# Substitutions in an antibody Fv designed against an Aha1-like domain

A protein surface that mixes exposed glutamates, accessible backbone and a few hydrophobic side chains asks a binder to cover nonpolar groups without stranding polar ones. Such a site, formed from strands, loops and a short stretch of helix, was studied on the Activator of Hsp90 ATPase homologue 1/2-like C-terminal domain-containing protein. All structures and binding changes described here were predicted by computation, and none was observed experimentally.

Target: MKGVRMASGKDLQVSTFGYISRCPVQVYEAIADPRQLERYFATGGVSGRLETGSTVYWDFVDFPGAFPVQVVSATQAEHIELRWGQANELRSVNFEFEPFRNFTRTKLTITEGSWPLTPAGAQEALGSQMGWTGMLSALKAWLEYGVNLRDGFYKQ

Starting Fv: VH: EVQLLESGGGLVQPGGSLRLSCAASGFPFSYYRMSWVRQAPGKGLELVSDIESKDQKYATYYSDSVKDRFTISRDDSKNTLYLQMNSLRAEDTAVYYCTVVYNKVFLYWGQGTLVTVSS VL: DIQLTQSPSSLSASVGDRVTITCRASQSVSSNEILRMHWYQQKPGKAPKLLIYRGSNLHSGVPSRFSGSGSGTDFTLTISSLQPEDFATYYCQHHQGDPRTFGGGTKVEIK

Predicted complex (target, then binder):
């Protein structure tokens, strides 16, 4: 043995943000409400609402296979914390809904971590960064224009 | 604009009661935790009480110094926060601020209303 | 409960001075890489205003001469070039666990 040692702990995190011309509760509901989330992001289906302490399943038509999402906490209009991934290597995802312009606009920040500081960990983190930024873009399109931007986005 | 307008302060004798009100506007009041923070003359800031949003089942918190004497409440239909203060003591003398709480940060503050408890 | 100790309790400074205020927590307030320390400015006769949240983020409208730093138990508020309107009392506040508490304040006075 002894070719490779894993780096410890909290090595890599990703963070992305966008501004949406809607109040924080509307942006929050676009994520927490399964009837909305399945329209622009988890288009293969969402098993239930994000509620503190629940487990929900997200499925994507463009990447089939439902997987469990643990809801650590969900505070309407303010914050969502999720955990997902391999059973012994769960990652945390945090959504923060910051009010702007007297609550008429929201800065949504999505943060996920962590991955080991290795080539494989970096590849996964970069993929996650791309995925969450795509989600932010699709969410903005959904709320502001009523369109499913994700439809066909990953299809040749 | 967010506006928080406190009222109901004044001079009261020890053992008396007052009800503070805070009229809120310019934000979706029913979705946010609201708090009362007080400041005794020449002293620092003290959290008095919190009340959560409807989503969090209107859960309440009281500091030990006011527990069982003060009652926080809200009326979401009127965008109004209240503090019922009973069995008032001299040490309750303070400016009382209404605050909007965002993610456990005291984001917006009213101008405050003075409560003076003396004989 | 987490206790916050601000130092100094007061200071005198001239316009243009660099001012540093510290807040020390009795336990860490930066768990899970989230900084749970906030700063407020209160001018005489006025309500407090949020200045910095989550350790280093400036609230909307706060001048760039204000900065926050720190992690774990030790946090610092810095004013890089003190202006006449900055004479005020500054409070730190944590939200690691309950109850949320304030530091005792640091009064910044004109020399």
């Amino acid at each position: 043995m002894k070719g490779v040692r894993m780096a410890s702990g909290k090595d890599l995190q990703v963070s992305t943000f966008g501004y949406i011309s809607r109040c924080p509760v509307q942006v929050y509901e676009a994520i927490a409400d399964p009837r909305q989330l399945e329209r622009y992001f988890a288009t293969g289906g969402v098993s239930g609402r994000l509620e503190t302490g629940s487990t929900v399943y997200w499925d994507f038509v463009d990447f089939p296979g439902a997987f469990p999402v643990q809801v650590v906490s969900a505070t309407q209009a303010e914050h969502i914390e999720l955990r997902w991934g391999q059973a012994n290597e769960l990652r945390s995802v945090n959504f923060e809904f910051e009010p702007f312009r007297n609550f008429t606009r929201t800065k949504l920040t999505i943060t996920e971590g962590s991955w080991p500081l290795t080539p494989a960990g970096a590849q996964e983190a970069l993929g996650s960064q791309m995925g969450w930024t795509g989600m932010l873009s699709a969410l903005k399109a959904w709320l502001e224009y009523g369109v499913n931007l994700r439809d066909g986005f990953y299809k040749q | 604009e967010v506006q928080l307008l406190e009222s109901g302060g004044g001079l009261v004798q020890p053992g008396g009661s007052l009800r503070l009100s805070c009229a809120a506007s310019g934000f979706p009041f029913s979705y946010y935790r609201m708090s009362w923070v007080r400041q005794a003359p020449g002293k620092g800031l003290e959290l008095v009480s919190d009340i959560e949003s409807k989503d969090q089942k209107y859960a309440t918190y009281y500091s030990d110094s006011v527990k069982d004497r003060f009652t926080i409440s809200r009326d979401d239909s009127k965008n109004t926060l209240y503090l019922q203060m009973n069995s008032l003591r001299a040490e309750d003398t303070a400016v009382y601020y209404c605050t909007v709480v965002y993610n456990k940060v005291f984001l917006y503050w009213g101008q405050g209303t003075l409560v003076t408890v003396s004989s | 409960d987490i206790q916050l100790t601000q130092s100094p309790s007061s200071l005198s400074a001239s316009v243009g001075d660099r001012v540093t205020i510290t807040c020390r927590a009795s336990q860490s307030v930066s768990s899970n890489e989230i900084l749970r320390m906030h700063w407020y400015q209160q001018k005489p006769g006025k309500a407090p205003k949020l200045l910095i949240y989550r350790g280093s983020n400036l609230h909307s409208g706060v001048p760039s001469r204000f900065s926050g730093s720190g992690s774990g138990t030790d946090f610092t508020l810095t004013i890089s070039s003190l202006q006449p309107e900055d004479f005020a009392t500054y409070y730190c506040q944590h939200h690691q666990g309950d109850p949320r508490t304030f530091g005792g304040g640091t009064k910044v006075e004109i020399k």

Numbering is sequential along each chain. Binder residues are marked VH or VL, and each design was compared with the parent sequence, the best obtained up to that point.

## VH Y32F and L107I

VH Y32F with L107I was predicted to make the Fv bind far worse. In the parent sequence, VH Tyr32 lay against target Ala77 and Phe103, and VH Leu107 also met Phe103. The variant could not be placed reliably, so the loss could not be traced to either the missing hydroxyl or the altered branching.

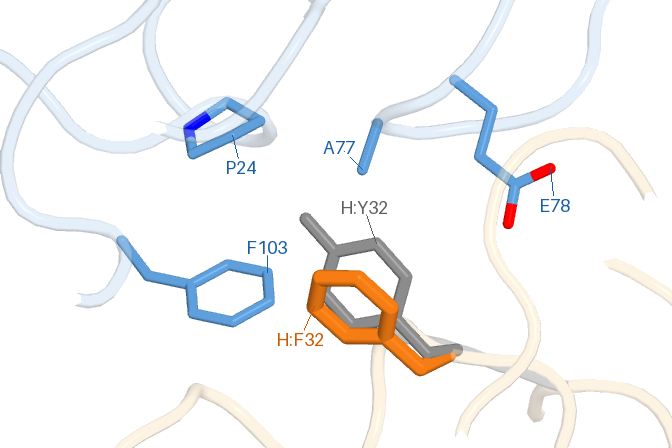
VH Y32F overlaid on the parent pose near target Ala77, Glu78 and Phe103, with the old side chain gray, the new one orange and target residues blue. Each close-up shows one of several predicted models, with close polar atoms joined by dashes; the text goes by what most predictions agree on, which may be fewer bonds.

## VH Y31R and Y32K

With VH Y31R and Y32K, the complex was expected to be much less stable. VH Tyr31 had covered target Val25 and Gln76. Flexible cations may have been poor replacements for the two neighbouring rings, although no dependable pose emerged to test this.

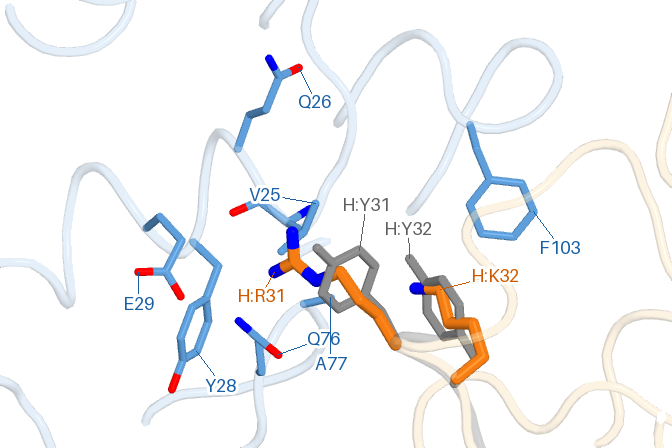
VH Y31R and Y32K overlaid on the parent pose near target Val25, Gln76, Ala77 and Phe103.

## VH V101L and Y102W

The model estimated that VH V101L with Y102W boosted binding. VH Tyr102 had rested on target Glu78, Phe97, Glu98 and Pro99, hydrogen bonding to the backbone of Phe97 and Glu98. Tryptophan kept the packing and the Phe97 bond, gave up the Glu98 bond and reached Glu96. VH Asn103 also gained packing and a hydrogen bond at target Glu78, which VH residue 101 only grazed before and after. The broader indole plausibly covered the strand better, but its effect was not isolated. Both substitutions entered the parent sequence.

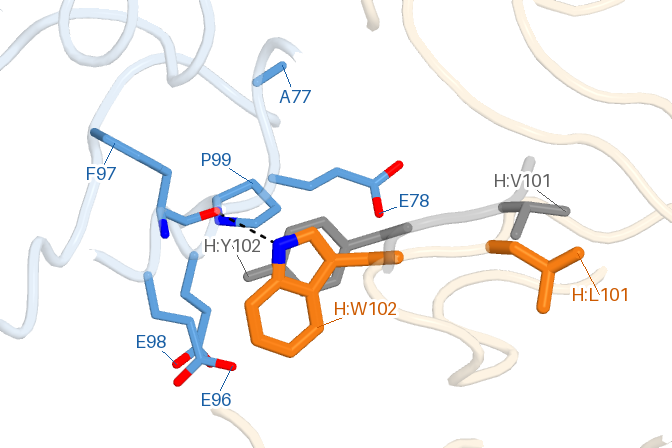
VH V101L and Y102W beside target Glu78 and Glu96 to Pro99.

## VH Y32R and L107F

Carrying VH Y32R and L107F, the modelled complex appeared far less stable than that of the parent sequence. VH Tyr32 had by now added target Glu78 to its contacts, while VH Leu107 lay against target Pro99. Arginine might in principle have paired with the glutamate, but no credible binding geometry was found.

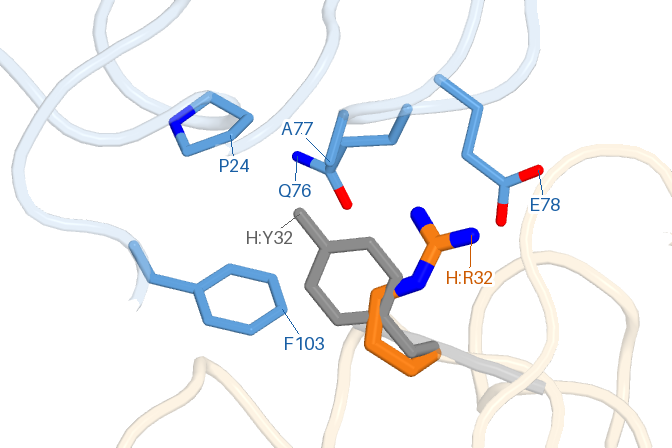
VH Y32R overlaid on the parent pose near target Ala77, Glu78 and Phe103.

## VH V105I and F106A

Given VH V105I and F106A, the Fv was predicted to bind better. Neither CDR-H3 position touched the target consistently before or after, although VL Glu33 gained contact with target Gln13. The contacts did not explain the gain, which may have reflected a change in loop conformation. Both substitutions were carried forward.

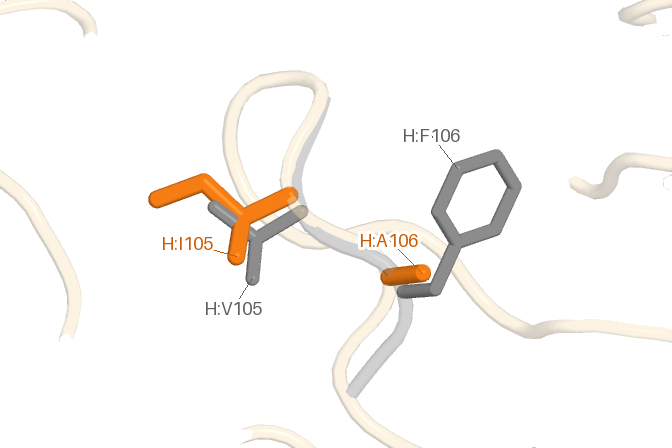
VH V105I and F106A, with no target residue close enough to be drawn.

## VH Y32S and D55E

With VH Y32S and D55E, the modelled Fv held the target far less firmly. Serine removed the ring at VH position 32, while glutamate lengthened VH Asp55, a CDR-H2 residue that had lain against target Gln76 and hydrogen bonded to its backbone. Without a reliable pose, the two effects could not be separated.

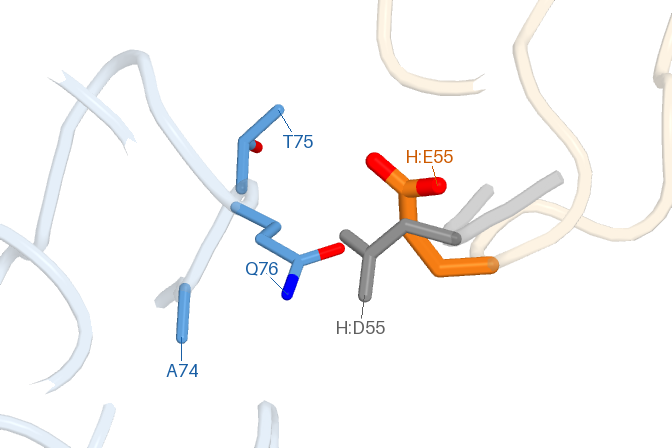
VH D55E overlaid on the parent pose near target Ala74, Thr75 and Gln76.

## VH N103L

VH N103L was predicted to leave binding about the same. VH Asn103 had hydrogen bonded to target His79 and the Glu78 backbone. Leucine lost these bonds but kept the packing and its own main-chain bond to Glu78, suggesting that the amide was dispensable. The parent sequence was retained.

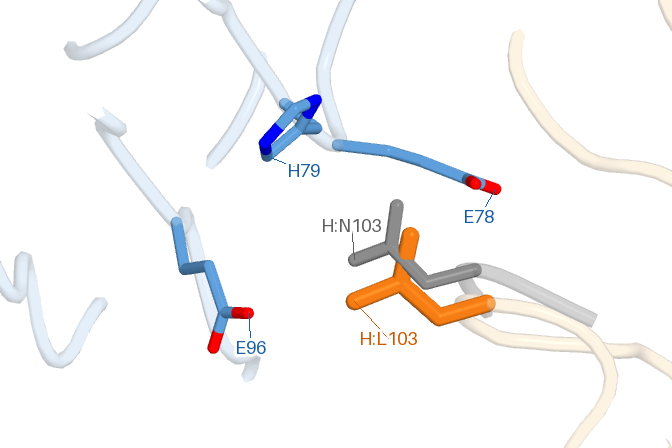
VH N103L beside target Glu78, His79 and Glu96.

## VH P28W and L101H

Once VH P28W and L101H were introduced, the complex was expected to be much less stable. VH Pro28 had sat against target Phe103, whereas tryptophan met Val25 and Gln26 instead. VH His101, like leucine, only skimmed target Glu78, but VH Tyr32 and Asn103 both lost packing there. The bulky indole may have shifted the interface, though the histidine could also have contributed.

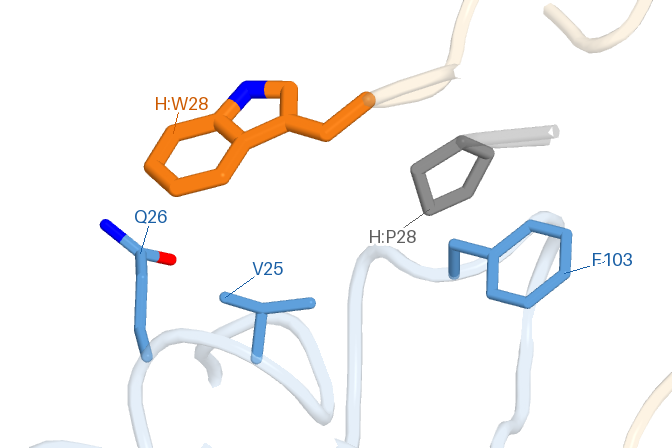
VH P28W near target Val25, Gln26 and Phe103.

## VH Y32S and VL I34P

The model estimated that VH Y32S with VL I34P diminished binding. VH Ser32 kept none of the tyrosine's steady contacts, and VL Pro34 lost a marginal one with target Asn94. VH Arg33 gained a salt bridge to target Glu78, but VH Asn103 lost two hydrogen bonds. The new ion pair apparently did not make up for these losses.

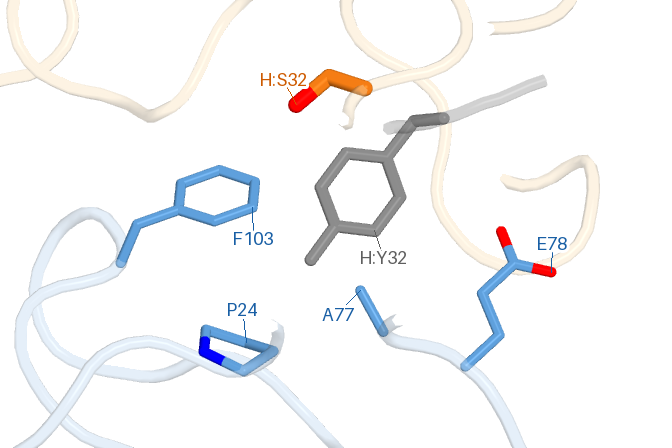
VH Y32S near target Pro24, Ala77, Glu78 and Phe103.

## VH P28L and Y32I

Carrying VH P28L and Y32I, the modelled complex appeared far less stable. VH Leu28 met target Cys23 in place of Phe103, and VH Ile32 kept Phe103 but no longer reached Ala77 or Glu78. Hydrophobicity alone thus seemed insufficient, and the shapes of proline and tyrosine may have mattered.

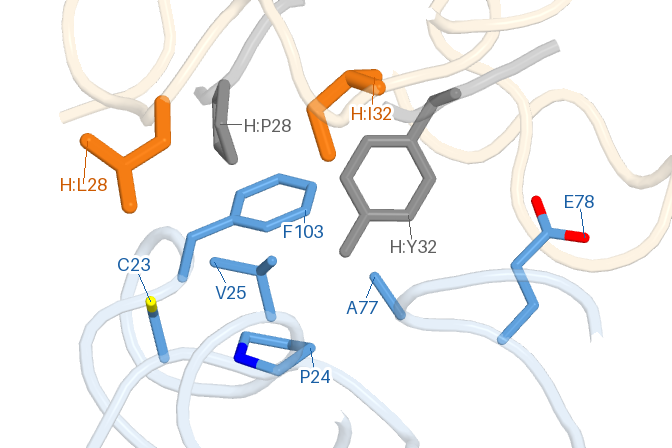
VH P28L and Y32I near target Cys23, Ala77, Glu78 and Phe103.

## VH W102Y and N103L

Given VH W102Y and N103L, the Fv was predicted to bind worse. VH Tyr102 recovered the hydrogen bond to the target Glu98 backbone, while VH Leu103 traded two hydrogen bonds for contact with target His79 and Glu96. Since N103L alone had been neutral, the loss pointed to the tyrosine, suggesting that the larger ring was worth more than an extra hydrogen bond.

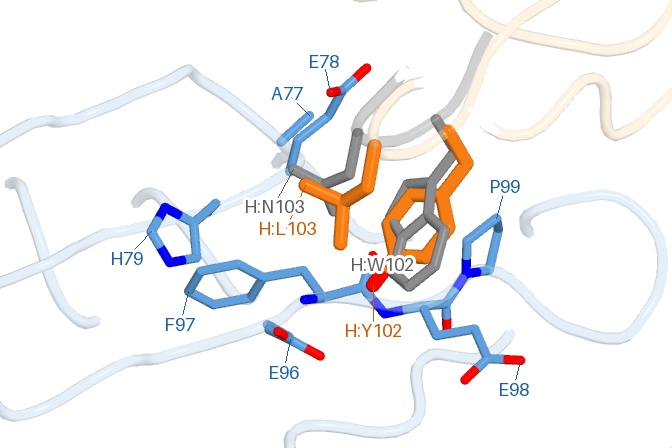
VH W102Y and N103L beside target Glu78, His79 and Glu96 to Pro99.

## VH R33Y and VL N32D

With VH R33Y and VL N32D, the modelled Fv held the target less firmly. VH Arg33 had been loosely associated with target Glu78; tyrosine instead lay against Thr75, which VH Gln56 ceased to touch. VL residue 32 exchanged a faint contact with target Glu81 for one with Gln13. Removing a cation and adding an anion may have been unfavourable near this acidic surface.

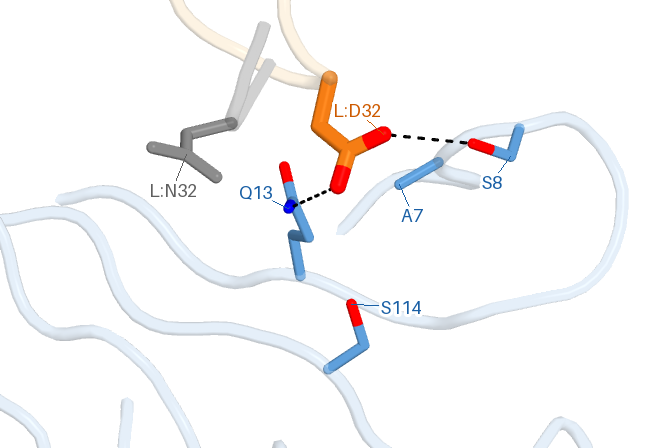
VL N32D near target Ser8 and Gln13, with the parent Fv overlaid on the new pose.

## VL G97S

VL G97S was predicted to make the Fv bind worse. Neither residue at this CDR-L3 position had a lasting target contact. Elsewhere, VH Arg33 gained a salt bridge to target Glu78, VH Gln56 lost target Thr75, and VL Glu33 gave up packing with target Gln13 while bonding to Ser8. Glycine may have permitted a useful loop conformation, but the contacts offered no direct explanation.

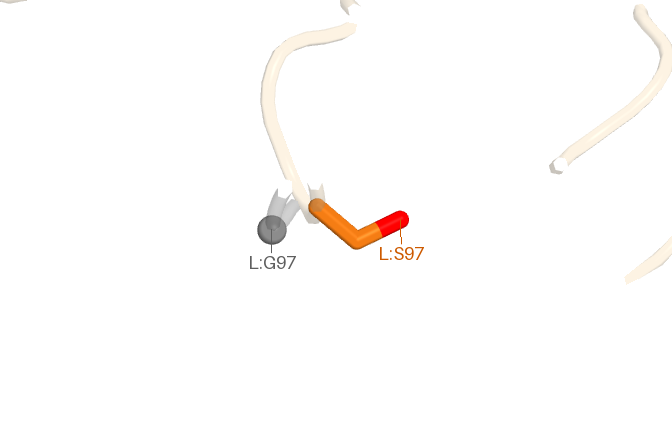
VL G97S, with no target residue close enough to be drawn.

## VL E33G

With VL E33G, the complex was expected to be more stable. VL Glu33, in CDR-L1, had touched and hydrogen bonded to target Gln13, which glycine scarcely reached. The lost contacts did not account for a gain; relief from an unpaired charge or greater loop freedom might have. The substitution joined the parent sequence.

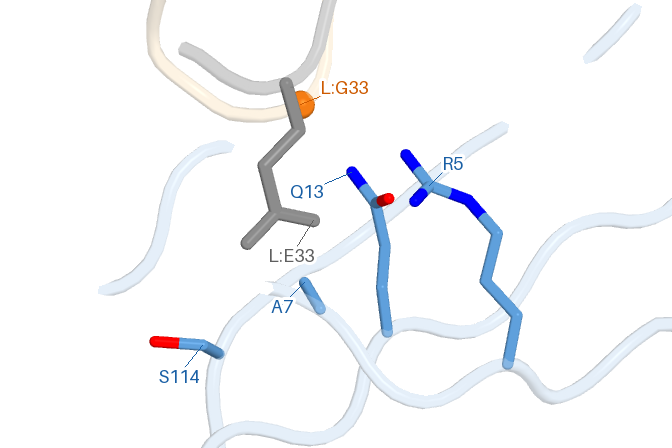
VL E33G near target Arg5, Ala7 and Gln13.

## VH N103L with VL Gly33 present

The model estimated that VH N103L did not appreciably change binding in this background. Leucine again preserved the main-chain bond to target Glu78 and touched Glu78 and Glu96, perhaps offsetting the lost polar contacts. Asparagine was kept.

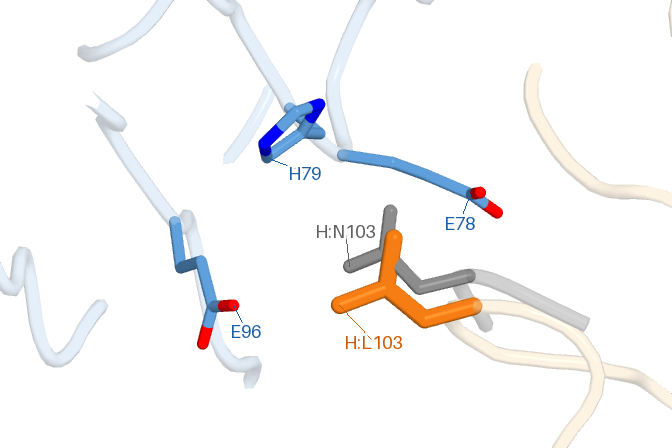
VH N103L beside target Glu78, His79 and Glu96.

## VH N103L and VL V29L

Carrying VH N103L and VL V29L, the modelled complex appeared about as stable as that of the parent sequence. VH Leu103 kept its main-chain bond and lay against target Glu78, His79 and Glu96. VL position 29 made no steady contact with either side chain, consistent with its apparent tolerance. Neither substitution was adopted.

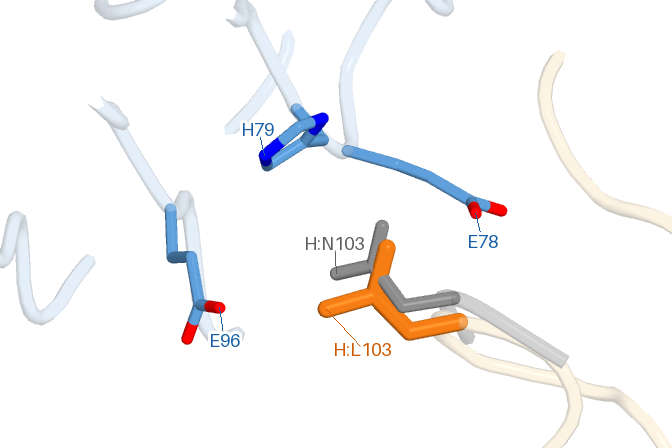
VH N103L near target Glu78, His79 and Glu96.

## What the predictions favour at this site

The best design combined VH V101L, Y102W, V105I and F106A with VL E33G. It was predicted to bind far better than the starting Fv, with moderate confidence in the modelled interface.

Final Fv: VH: EVQLLESGGGLVQPGGSLRLSCAASGFPFSYYRMSWVRQAPGKGLELVSDIESKDQKYATYYSDSVKDRFTISRDDSKNTLYLQMNSLRAEDTAVYYCTVLWNKIALYWGQGTLVTVSS VL: DIQLTQSPSSLSASVGDRVTITCRASQSVSSNGILRMHWYQQKPGKAPKLLIYRGSNLHSGVPSRFSGSGSGTDFTLTISSLQPEDFATYYCQHHQGDPRTFGGGTKVEIK

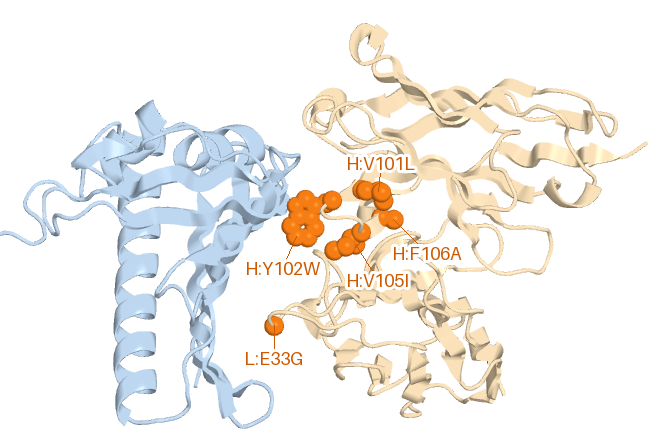
The final complex, with the target pale blue, the Fv pale orange and side chains that differ from the start as orange spheres.

The predictions favoured a large aromatic at VH position 102, preferably tryptophan, covering target Glu96 to Pro99 and bonding to the Phe97 backbone. VH position 103 bonded to target Glu78 through its main chain and accepted asparagine or leucine. Target Phe103 was surrounded by VH Val2, Phe27, Pro28, Tyr32 and Tyr108. Every design replacing VH Tyr32 or Pro28 fared worse, although always with a second substitution present.

Around this core, VH Tyr31 covered target Val25 and Gln76, and VH Asp55 and Gln56 bonded to the target backbone at Gln76 and Ala74. VL Tyr53 and Arg54 supplied a hydrogen bond to target Glu98 and a salt bridge to Glu96, respectively, though neither was varied.

At the periphery, the predictions favoured glycine at VL positions 33 and 97, and isoleucine with alanine at VH positions 105 and 106. They argued against disturbing the CDR-H1 rings, against adding acidic side chains to CDR-L1, and against assuming that an extra hydrogen bond or salt bridge would improve a design.